# Nanobody mutants against a HigA family antidote protein

The target was the addiction module antidote protein, HigA family, from Thalassobaculum.

Target sequence: MSLEERPAPAIPLEHLSVSAYRLSKDVHVPKSRITVILRGERAISADTALRFARYVGTSVEFWMDLQARYDLGSAVREKKGDVEGSVTPPVAGH

Starting nanobody (numbered sequentially): QVQLQESGGGLVQAGGSLRLSCAAAGRTSSLAAMGWFRQAPGKEREFVGTMFLLNGITYYADSVKGRFIISRDNAKNTVYLQMNSLKPEDTAVYYCAALPRSSGSPYKYDYWGQGTQVTVSS

Folding the sequences together gives this model.
Amino acid sequence: MSLEERPAPAIPLEHLSVSAYRLSKDVHVPKSRITVILRGERAISADTALRFARYVGTSVEFWMDLQARYDLGSAVREKKGDVEGSVTPPVAGH
Amino acid sequence: QVQLQESGGGLVQAGGSLRLSCAAAGRTSSLAAMGWFRQAPGKEREFVGTMFLLNGITYYADSVKGRFIISRDNAKNTVYLQMNSLKPEDTAVYYCAALPRSSGSPYKYDYWGQGTQVTVSS
């Protein structure tokens, strides 16, 4: 795994140089939704990812990968122990 | 297919300012973002800030927000990092990096410059 992929910082969307108001107007998403997404309180949906990708000139996958890594990190912190205690991998060679 | 060249590094006293430049050559129309990373001795490379090239929107790491400003000169395919209110902890090799429009990850910068040393003395 390359250094560029680990440990890459999350993009704190609240630190973009565009205001939540301007972003809301330009991508046609309610400002209240933009605000909670930027604070990490709401997931970036596929629809929002399409709008962000067009707005800043990235792929859609760029935004979905950002969200997926956030979700994975959250799940590992909150649920890894429970999963390891309840789900047993099959033994190799069986 | 993209070449990046940093310049402008050097020695500066704490509280001072320094401006780095990154000139891009090659298939620059294929890029979504140009940004800056840094690596201090014995530490992992860390993100500093980036600019989305389509509309100039910038984004910075918390440690430099308010002190560092990314700007550009489109006529010269050059992105700048203006570093103000420098602190000894800003001492690092600074790398310019570029992210292709085709990249499926905000963490996969495919093109890198050679790095330029910035040293901030107390």
């Amino acid at each position: 795994m390359s250094l560029e992929e680990r440990p890459a910082p999350a993009i704190p969307l609240e630190h973009l140089s565009v205001s939540a108001y301007r972003l809301s107007k330009d991508v046609h998403v309610p400002k209240s939704r933009i605000t909670v997404i930027l604070r990490g309180e709401r997931a970036i949906s596929a629809d929002t990812a399409l709008r962000f990708a067009r707005y800043v000139g990235t792929s859609v996958e760029f935004w979905m990968d950002l969200q997926a890594r956030y979700d994975l990190g959250s799940a590992v912190r909150e649920k890894k122990g429970d999963v390891e205690g309840s789900v047993t991998p099959p033994v190799a060679g069986h | 297919q993209v070449q990046l060249q940093e310049s402008g590094g050097g020695l500066v006293q704490a509280g001072g300012s320094l401006r780095l430049s990154c000139a891009a050559a090659g298939r620059t129309s294929s890029l979504a973002a140009m940004g800056w990373f840094r690596q201090a001795p014995g530490k992992e490379r860390e993100f500093v800030g980036t600019m989305f090239l389509l509309n100039g929107i910038t984004y910075y790491a918390d440690s430099v927000k308010g002190r560092f400003i990314i700007s550009r000169d489109n006529a010269k395919n050059t992105v700048y990092l203006q570093m103000n209110s420098l602190k000894p902890e800003d001492t690092a090799v600074y790398y310019c990096a570029a992210l292709p429009r085709s990249s499926g990850s905000p963490y996969k910068y495919d093109y890198w410059g050679q790095g330029t040393q910035v040293t901030v003395s107390s």

All structures and binding effects described here were computed rather than measured.

## 1. p.Thr58Phe

In silico, the affinity of p.Thr58Phe improved over the starting design. This CDR2 residue kept both backbone hydrogen bonds to target Ser17, while ring packing replaced the threonine's side-chain bond. Binder Tyr59 also gained contact with target Leu16. Covering this surface seemed worth more than one polar contact, and the mutant became the current lead.

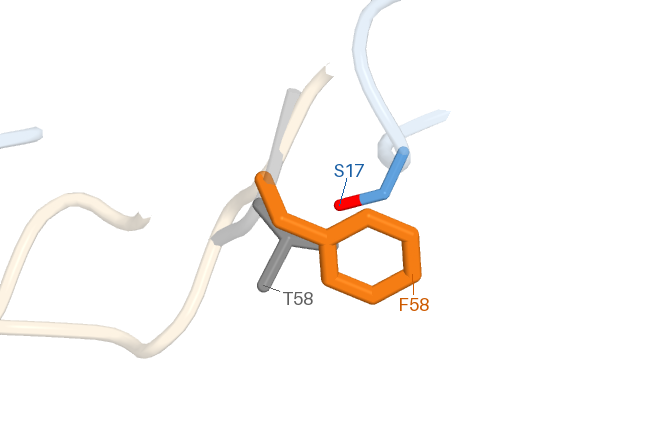
p.Thr58Phe beside target Ser17, with the old side chain gray, the new one orange and the target blue. In every panel, a dashed line is a polar contact in that particular model; the text counts only contacts that most of the models share.

## 2. p.Asn55Arg/p.Leu99Ile

Adding p.Asn55Arg/p.Leu99Ile would probably improve binding. In CDR2, Arg55 preserved the hydrogen bond to the backbone of target Tyr55 and also lay against that residue, as its longer side chain allows. In CDR3, Ile99 touched target Phe62 just as leucine had. The new packing pointed to arginine, though this mutant alone could not separate the mutations. Both were carried forward.

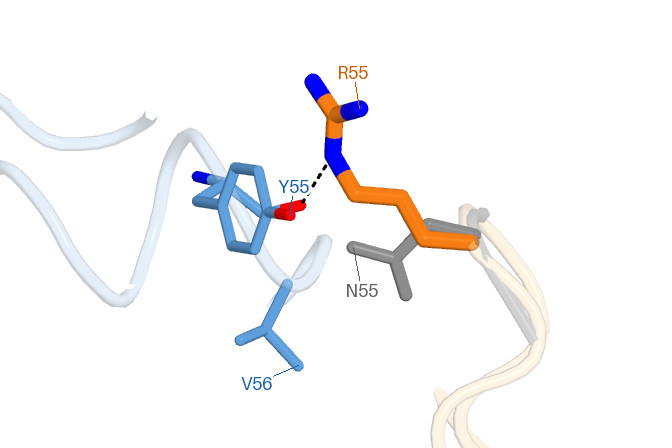
p.Asn55Arg with target Tyr55 and Val56.

## 3. p.Pro100Leu/p.Lys108Tyr

The pair p.Pro100Leu/p.Lys108Tyr likely favored complex formation. Neither original CDR3 residue had a persistent target contact, nor did Leu100. Tyr108, however, rested against target Pro7 and Arg69, plausibly offering a flat surface without lysine's repulsion of arginine. Framework Glu44 gained a salt bridge to target Arg6, while binder Arg45 lost its contacts there. Both mutations joined the current lead, their separate contributions unresolved.

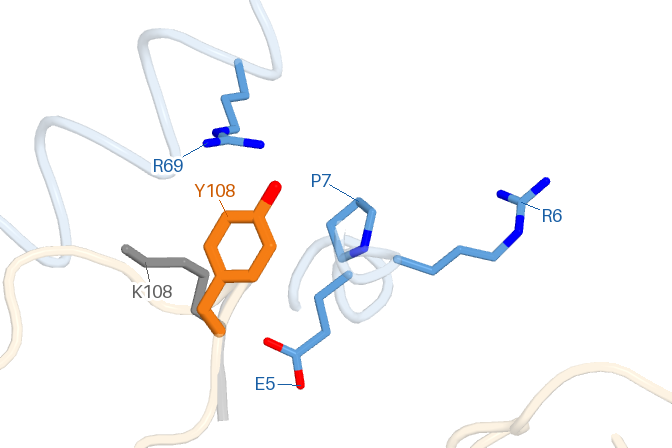
p.Lys108Tyr with target Glu5, Arg6, Pro7 and Arg69.

## 4. p.Pro106Ala/p.Tyr108Lys

For p.Pro106Ala/p.Tyr108Lys, the predicted verdict was severe impairment. Pro106 in CDR3 had nestled among target Ile11, Phe62, Asp65 and Leu66. Alanine retained packing only on Phe62 and Leu66, with a backbone hydrogen bond to Asp65. Lys108 gave up the tyrosine's contacts, and binder Ser105 lost its bond to target Asp65. Either mutation could have contributed, and neither was kept.

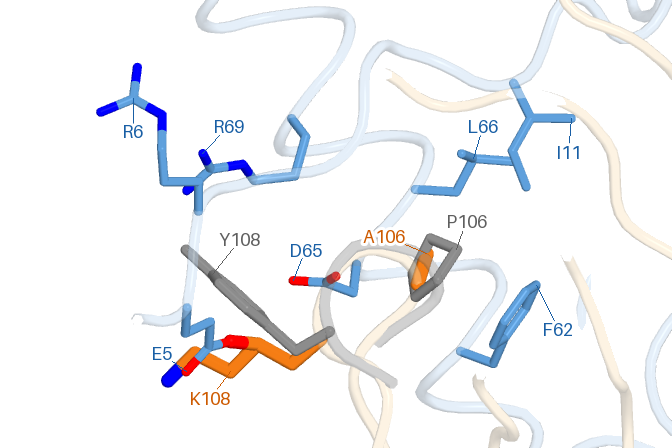
p.Pro106Ala/p.Tyr108Lys with target Arg6, Ile11, Phe62, Asp65, Leu66 and Arg69.

## 5. p.Ile57Arg/p.Pro106Leu

Relative to the current lead, p.Ile57Arg/p.Pro106Leu was predicted to disfavor complex formation strongly. The mutant could not be placed reliably on the target, so its contacts were unknown. Ile57 in CDR2 had touched target Leu16 and Val18, a hydrophobic patch probably ill suited to a charge, and leucine may have fitted the proline's site poorly. Both mutations were dropped.

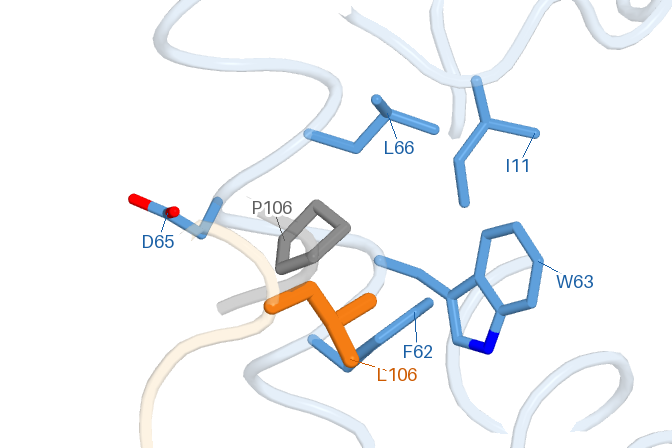
p.Pro106Leu, overlaid on the current lead's pose, with target Ile11, Phe62, Trp63, Asp65 and Leu66.

## 6. p.Ile99Val/p.Ser105Thr

With p.Ile99Val/p.Ser105Thr, the modelled binder held the target about as firmly. The shorter Val99 only grazed target Phe62. Thr105 in CDR3 kept a hydroxyl, and with it the hydrogen bond to target Asp65, while adding some packing there. Binder Tyr107 shed several contacts, so small gains and losses may have cancelled. The current lead stayed.

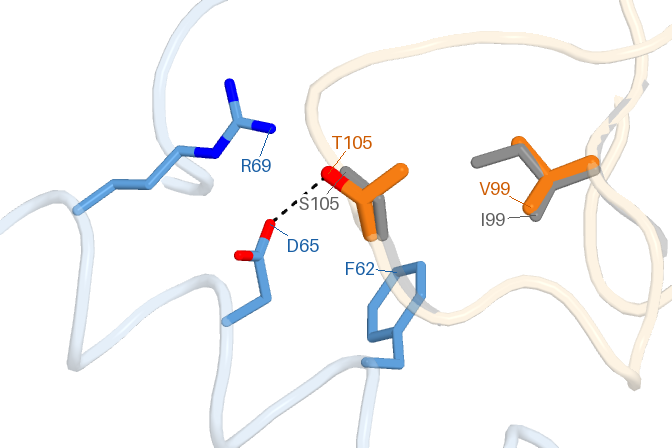
p.Ile99Val/p.Ser105Thr with target Phe62, Asp65 and Arg69.

## 7. p.Tyr107Thr

In silico, the affinity of p.Tyr107Thr declined relative to the current lead. This CDR3 tyrosine had spanned the target's N-terminal loop (Pro7, Pro9, Ala10) and a helix (Asp65, Leu66, Arg69), hydrogen bonding to the backbones of Ala8 and Leu66. Threonine reached only Ala8 and Arg69. Its new hydrogen bond to Arg69 apparently could not replace the ring's broad coverage, and it was not kept.

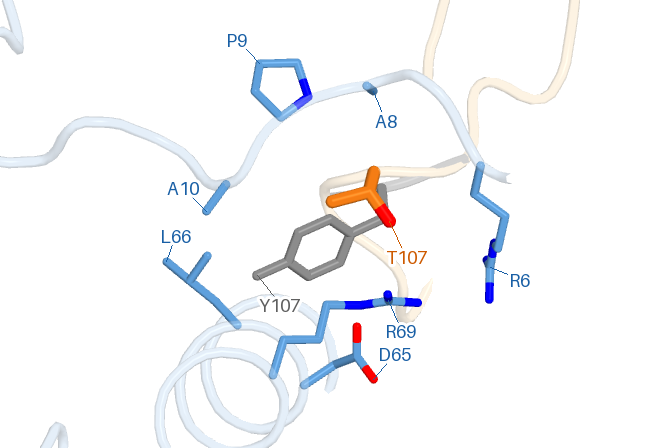
p.Tyr107Thr with target Ala8, Pro9, Ala10, Asp65, Leu66 and Arg69.

## 8. p.Phe58Thr/p.Tyr107Trp

Introducing p.Phe58Thr/p.Tyr107Trp would probably compromise binding severely. Thr58 undid the earlier gain, trading packing on target Ser17 for a hydrogen bond. Trp107 touched target Pro7, Leu66 and Arg69 and bonded to Asp65, but lost Pro9, Ala10 and both of tyrosine's bonds to the target backbone. A larger ring seemed no substitute for tyrosine's shape and hydroxyl, although the reversion obscured its own cost. Neither was retained.

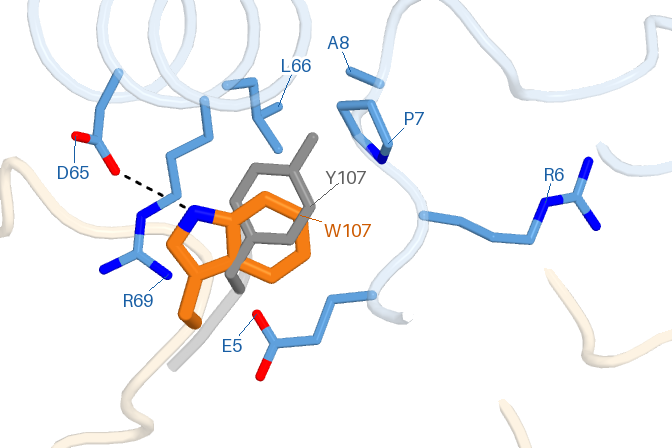
p.Tyr107Trp with target Arg6, Pro7, Ala8, Asp65, Leu66 and Arg69.

## 9. p.Phe58Thr/p.Tyr108Glu

The combination p.Phe58Thr/p.Tyr108Glu likely disfavored complex formation. Thr58 again lost the packing on target Ser17. Glutamate might have paired with target Arg6 or Arg69, but it merely brushed them and gave up tyrosine's packing on Pro7 and Arg69. Opposite charge offered no evident rescue, though the reversion alone might have explained the decline. The mutant was set aside.

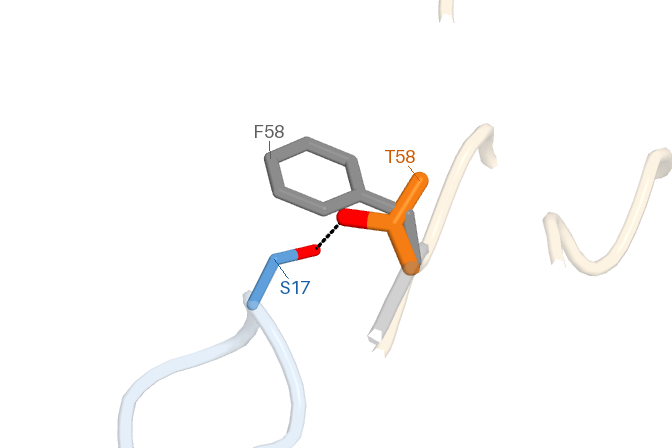
p.Phe58Thr beside target Ser17.

## 10. p.Ser105Phe

The computed verdict for p.Ser105Phe was a large impairment of binding. Phenylalanine could not supply serine's hydrogen bond to target Asp65 and hardly met that residue. Next door, binder Pro106 lost target Ile11, and binder Tyr107 lost Asp65. A bulky nonpolar ring beside a carboxylate probably unsettled this stretch of CDR3, so serine stayed.

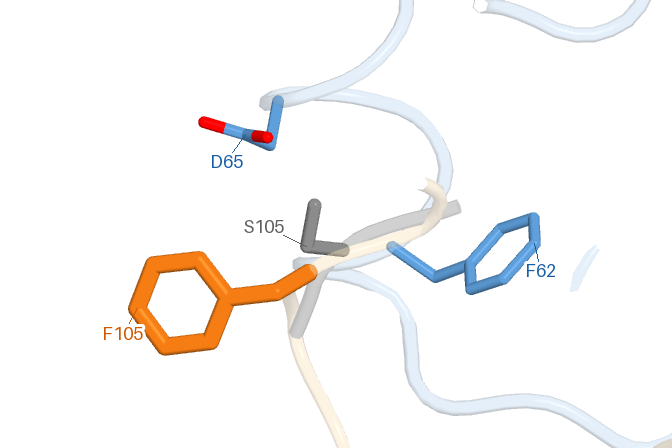
p.Ser105Phe with target Phe62 and Asp65.

## 11. p.Pro106Asn

Relative to the current lead, p.Pro106Asn seemed in the model to disfavor complex formation strongly. Like alanine, asparagine touched target Phe62 and Leu66 and made a backbone bond to Asp65, but missed Ile11. Framework Phe37, Glu44 and Phe47 also lost packing on target Ala8, Arg6 and Pro9, respectively. This single mutation suggested that proline's rigid, nonpolar ring both filled the site and helped seat the target's N-terminal loop. Proline was retained.

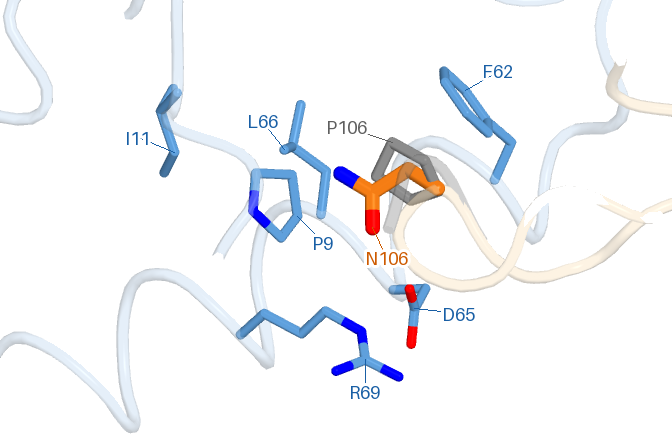
p.Pro106Asn with target Pro9, Ile11, Phe62, Asp65, Leu66 and Arg69.

## 12. p.Phe58Thr/p.Tyr108Lys

With p.Phe58Thr/p.Tyr108Lys, the binder was predicted to hold the target less firmly. Thr58 gave up packing on target Ser17, Lys108 found no lasting partner, and binder Glu44 lost its salt bridge to target Arg6. The decline was smaller than when Lys108 accompanied Ala106, consistent with proline mattering greatly in mutant 4. Neither reversion was kept.

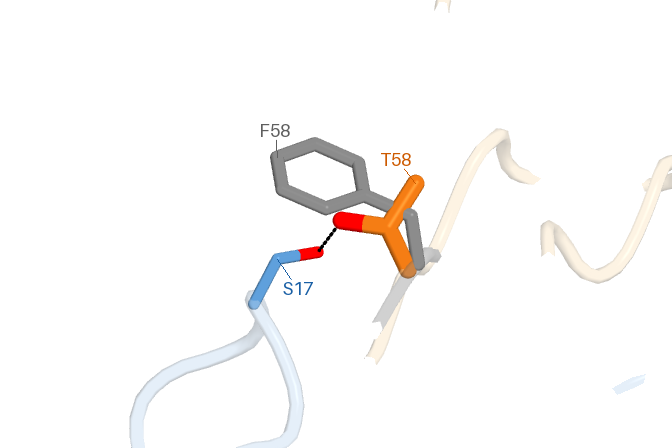
p.Phe58Thr with target Ser17.

## 13. p.Arg101Lys/p.Ser105Thr

In silico, the affinity of p.Arg101Lys/p.Ser105Thr was on par with the current lead. CDR3 position 101 bonded to target Ser59 through the backbones, which lysine could do equally well. Thr105 again preserved the hydrogen bond to target Asp65. Both conservative mutations appeared tolerated, but neither was adopted.

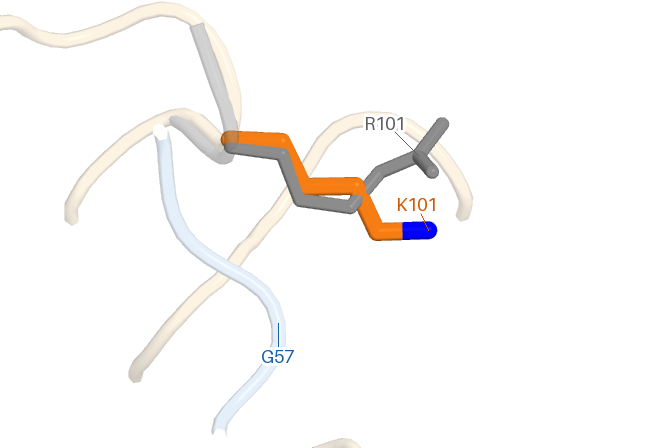
p.Arg101Lys near target Gly57.

## 14. p.Leu54Thr/p.Pro106Ser

Making p.Leu54Thr/p.Pro106Ser would probably weaken binding greatly. No dependable complex emerged, leaving the new contacts unknown. Leu54 in CDR2 had leaned on target Val56, and Pro106 had occupied a mostly hydrophobic site, so both mutations put smaller, polar residues against nonpolar surfaces. Given mutant 11, losing proline might have been enough. Both were discarded.

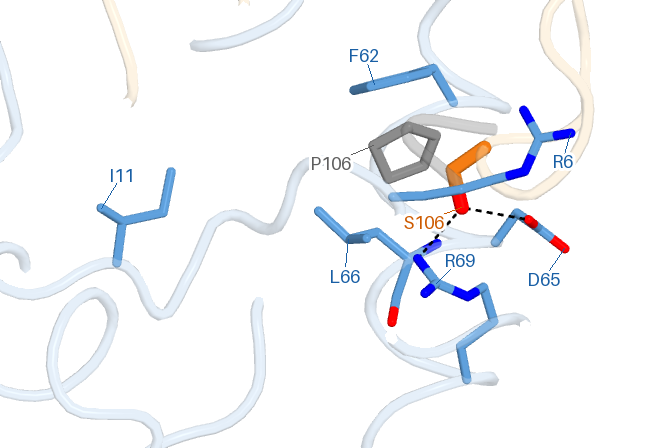
p.Pro106Ser with target Arg6, Ile11, Phe62, Asp65, Leu66 and Arg69.

## 15. p.Gly56Ile/p.Ile99Ser

The pair p.Gly56Ile/p.Ile99Ser likely disfavored complex formation strongly. Its placement was also too uncertain to read contacts from. Gly56 had only skimmed target Ser17, but a branched side chain might have strained CDR2. Serine removed the hydrophobic group facing target Phe62, which leucine, isoleucine and valine had all provided to some degree. The effects were inseparable, and neither mutation was kept.

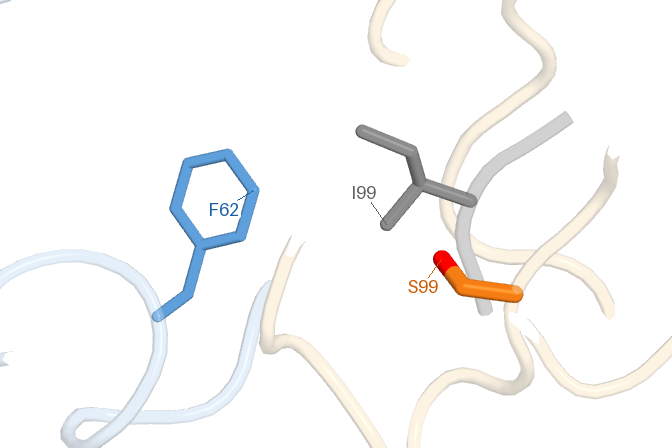
p.Ile99Ser beside target Phe62.

## 16. p.Arg55Asn

For p.Arg55Asn, the predicted verdict on binding was impairment. Asparagine kept the hydrogen bond to the backbone of target Tyr55 but lost the packing against it. Because Ile99 remained, this reversion isolated a benefit of arginine, probably from its longer side chain lying along the tyrosine. Arg55 stayed.

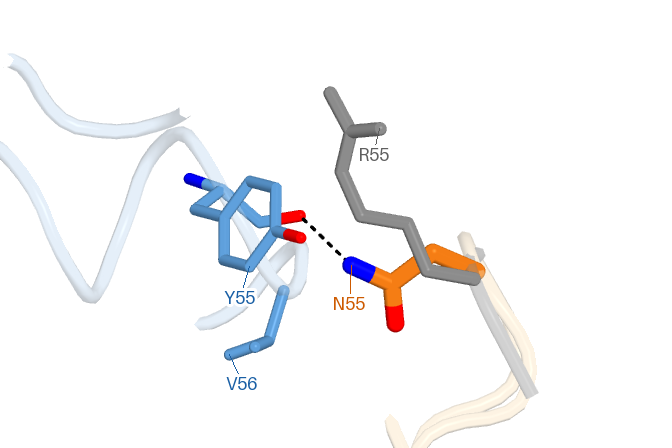
p.Arg55Asn with target Tyr55 and Val56.

## Final design and what the target wants

The best design was mutant 3, carrying p.Asn55Arg/p.Thr58Phe/p.Leu99Ile/p.Pro100Leu/p.Lys108Tyr. It was predicted to bind far better than the starting nanobody, with a confidently modelled interface.

Final sequence: QVQLQESGGGLVQAGGSLRLSCAAAGRTSSLAAMGWFRQAPGKEREFVGTMFLLRGIFYYADSVKGRFIISRDNAKNTVYLQMNSLKPEDTAVYYCAAILRSSGSPYYYDYWGQGTQVTVSS

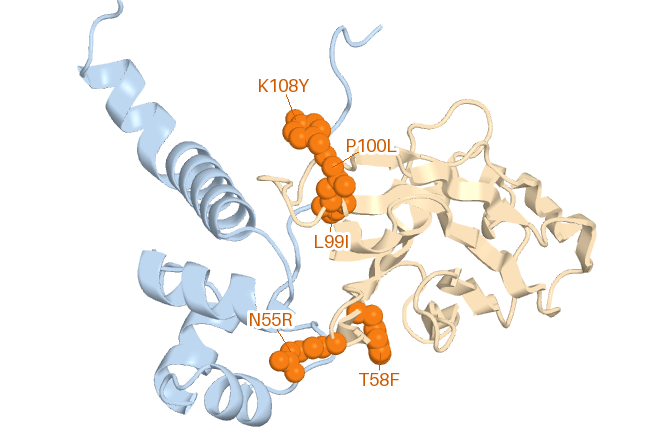
The final complex, with the target pale blue, the binder pale orange and side chains that differ from the start as orange spheres.

In CDR3, the predictions favored a core that bridged the target's N-terminal loop and the helix bearing Phe62 to Arg69. It called for a small hydroxyl side chain at binder position 105 to bond with target Asp65, proline at 106 against target Ile11, Phe62 and Leu66, and tyrosine at 107 to span loop and helix. Tyr108 and an aliphatic residue at 99 also appeared useful, although neither was tested alone. Position 101 worked through its backbone and tolerated lysine.

In CDR2, they favored side chains that added packing while preserving hydrogen bonds: Arg55 against target Tyr55 and Phe58 against target Ser17. With less certainty, they supported keeping hydrophobic residues at 54 and 57 and glycine at 56.

The predictions argued against replacing Pro106, putting a bulky nonpolar residue at 105, or exchanging the rings at 58 and 107 for small polar side chains, even when a new hydrogen bond formed.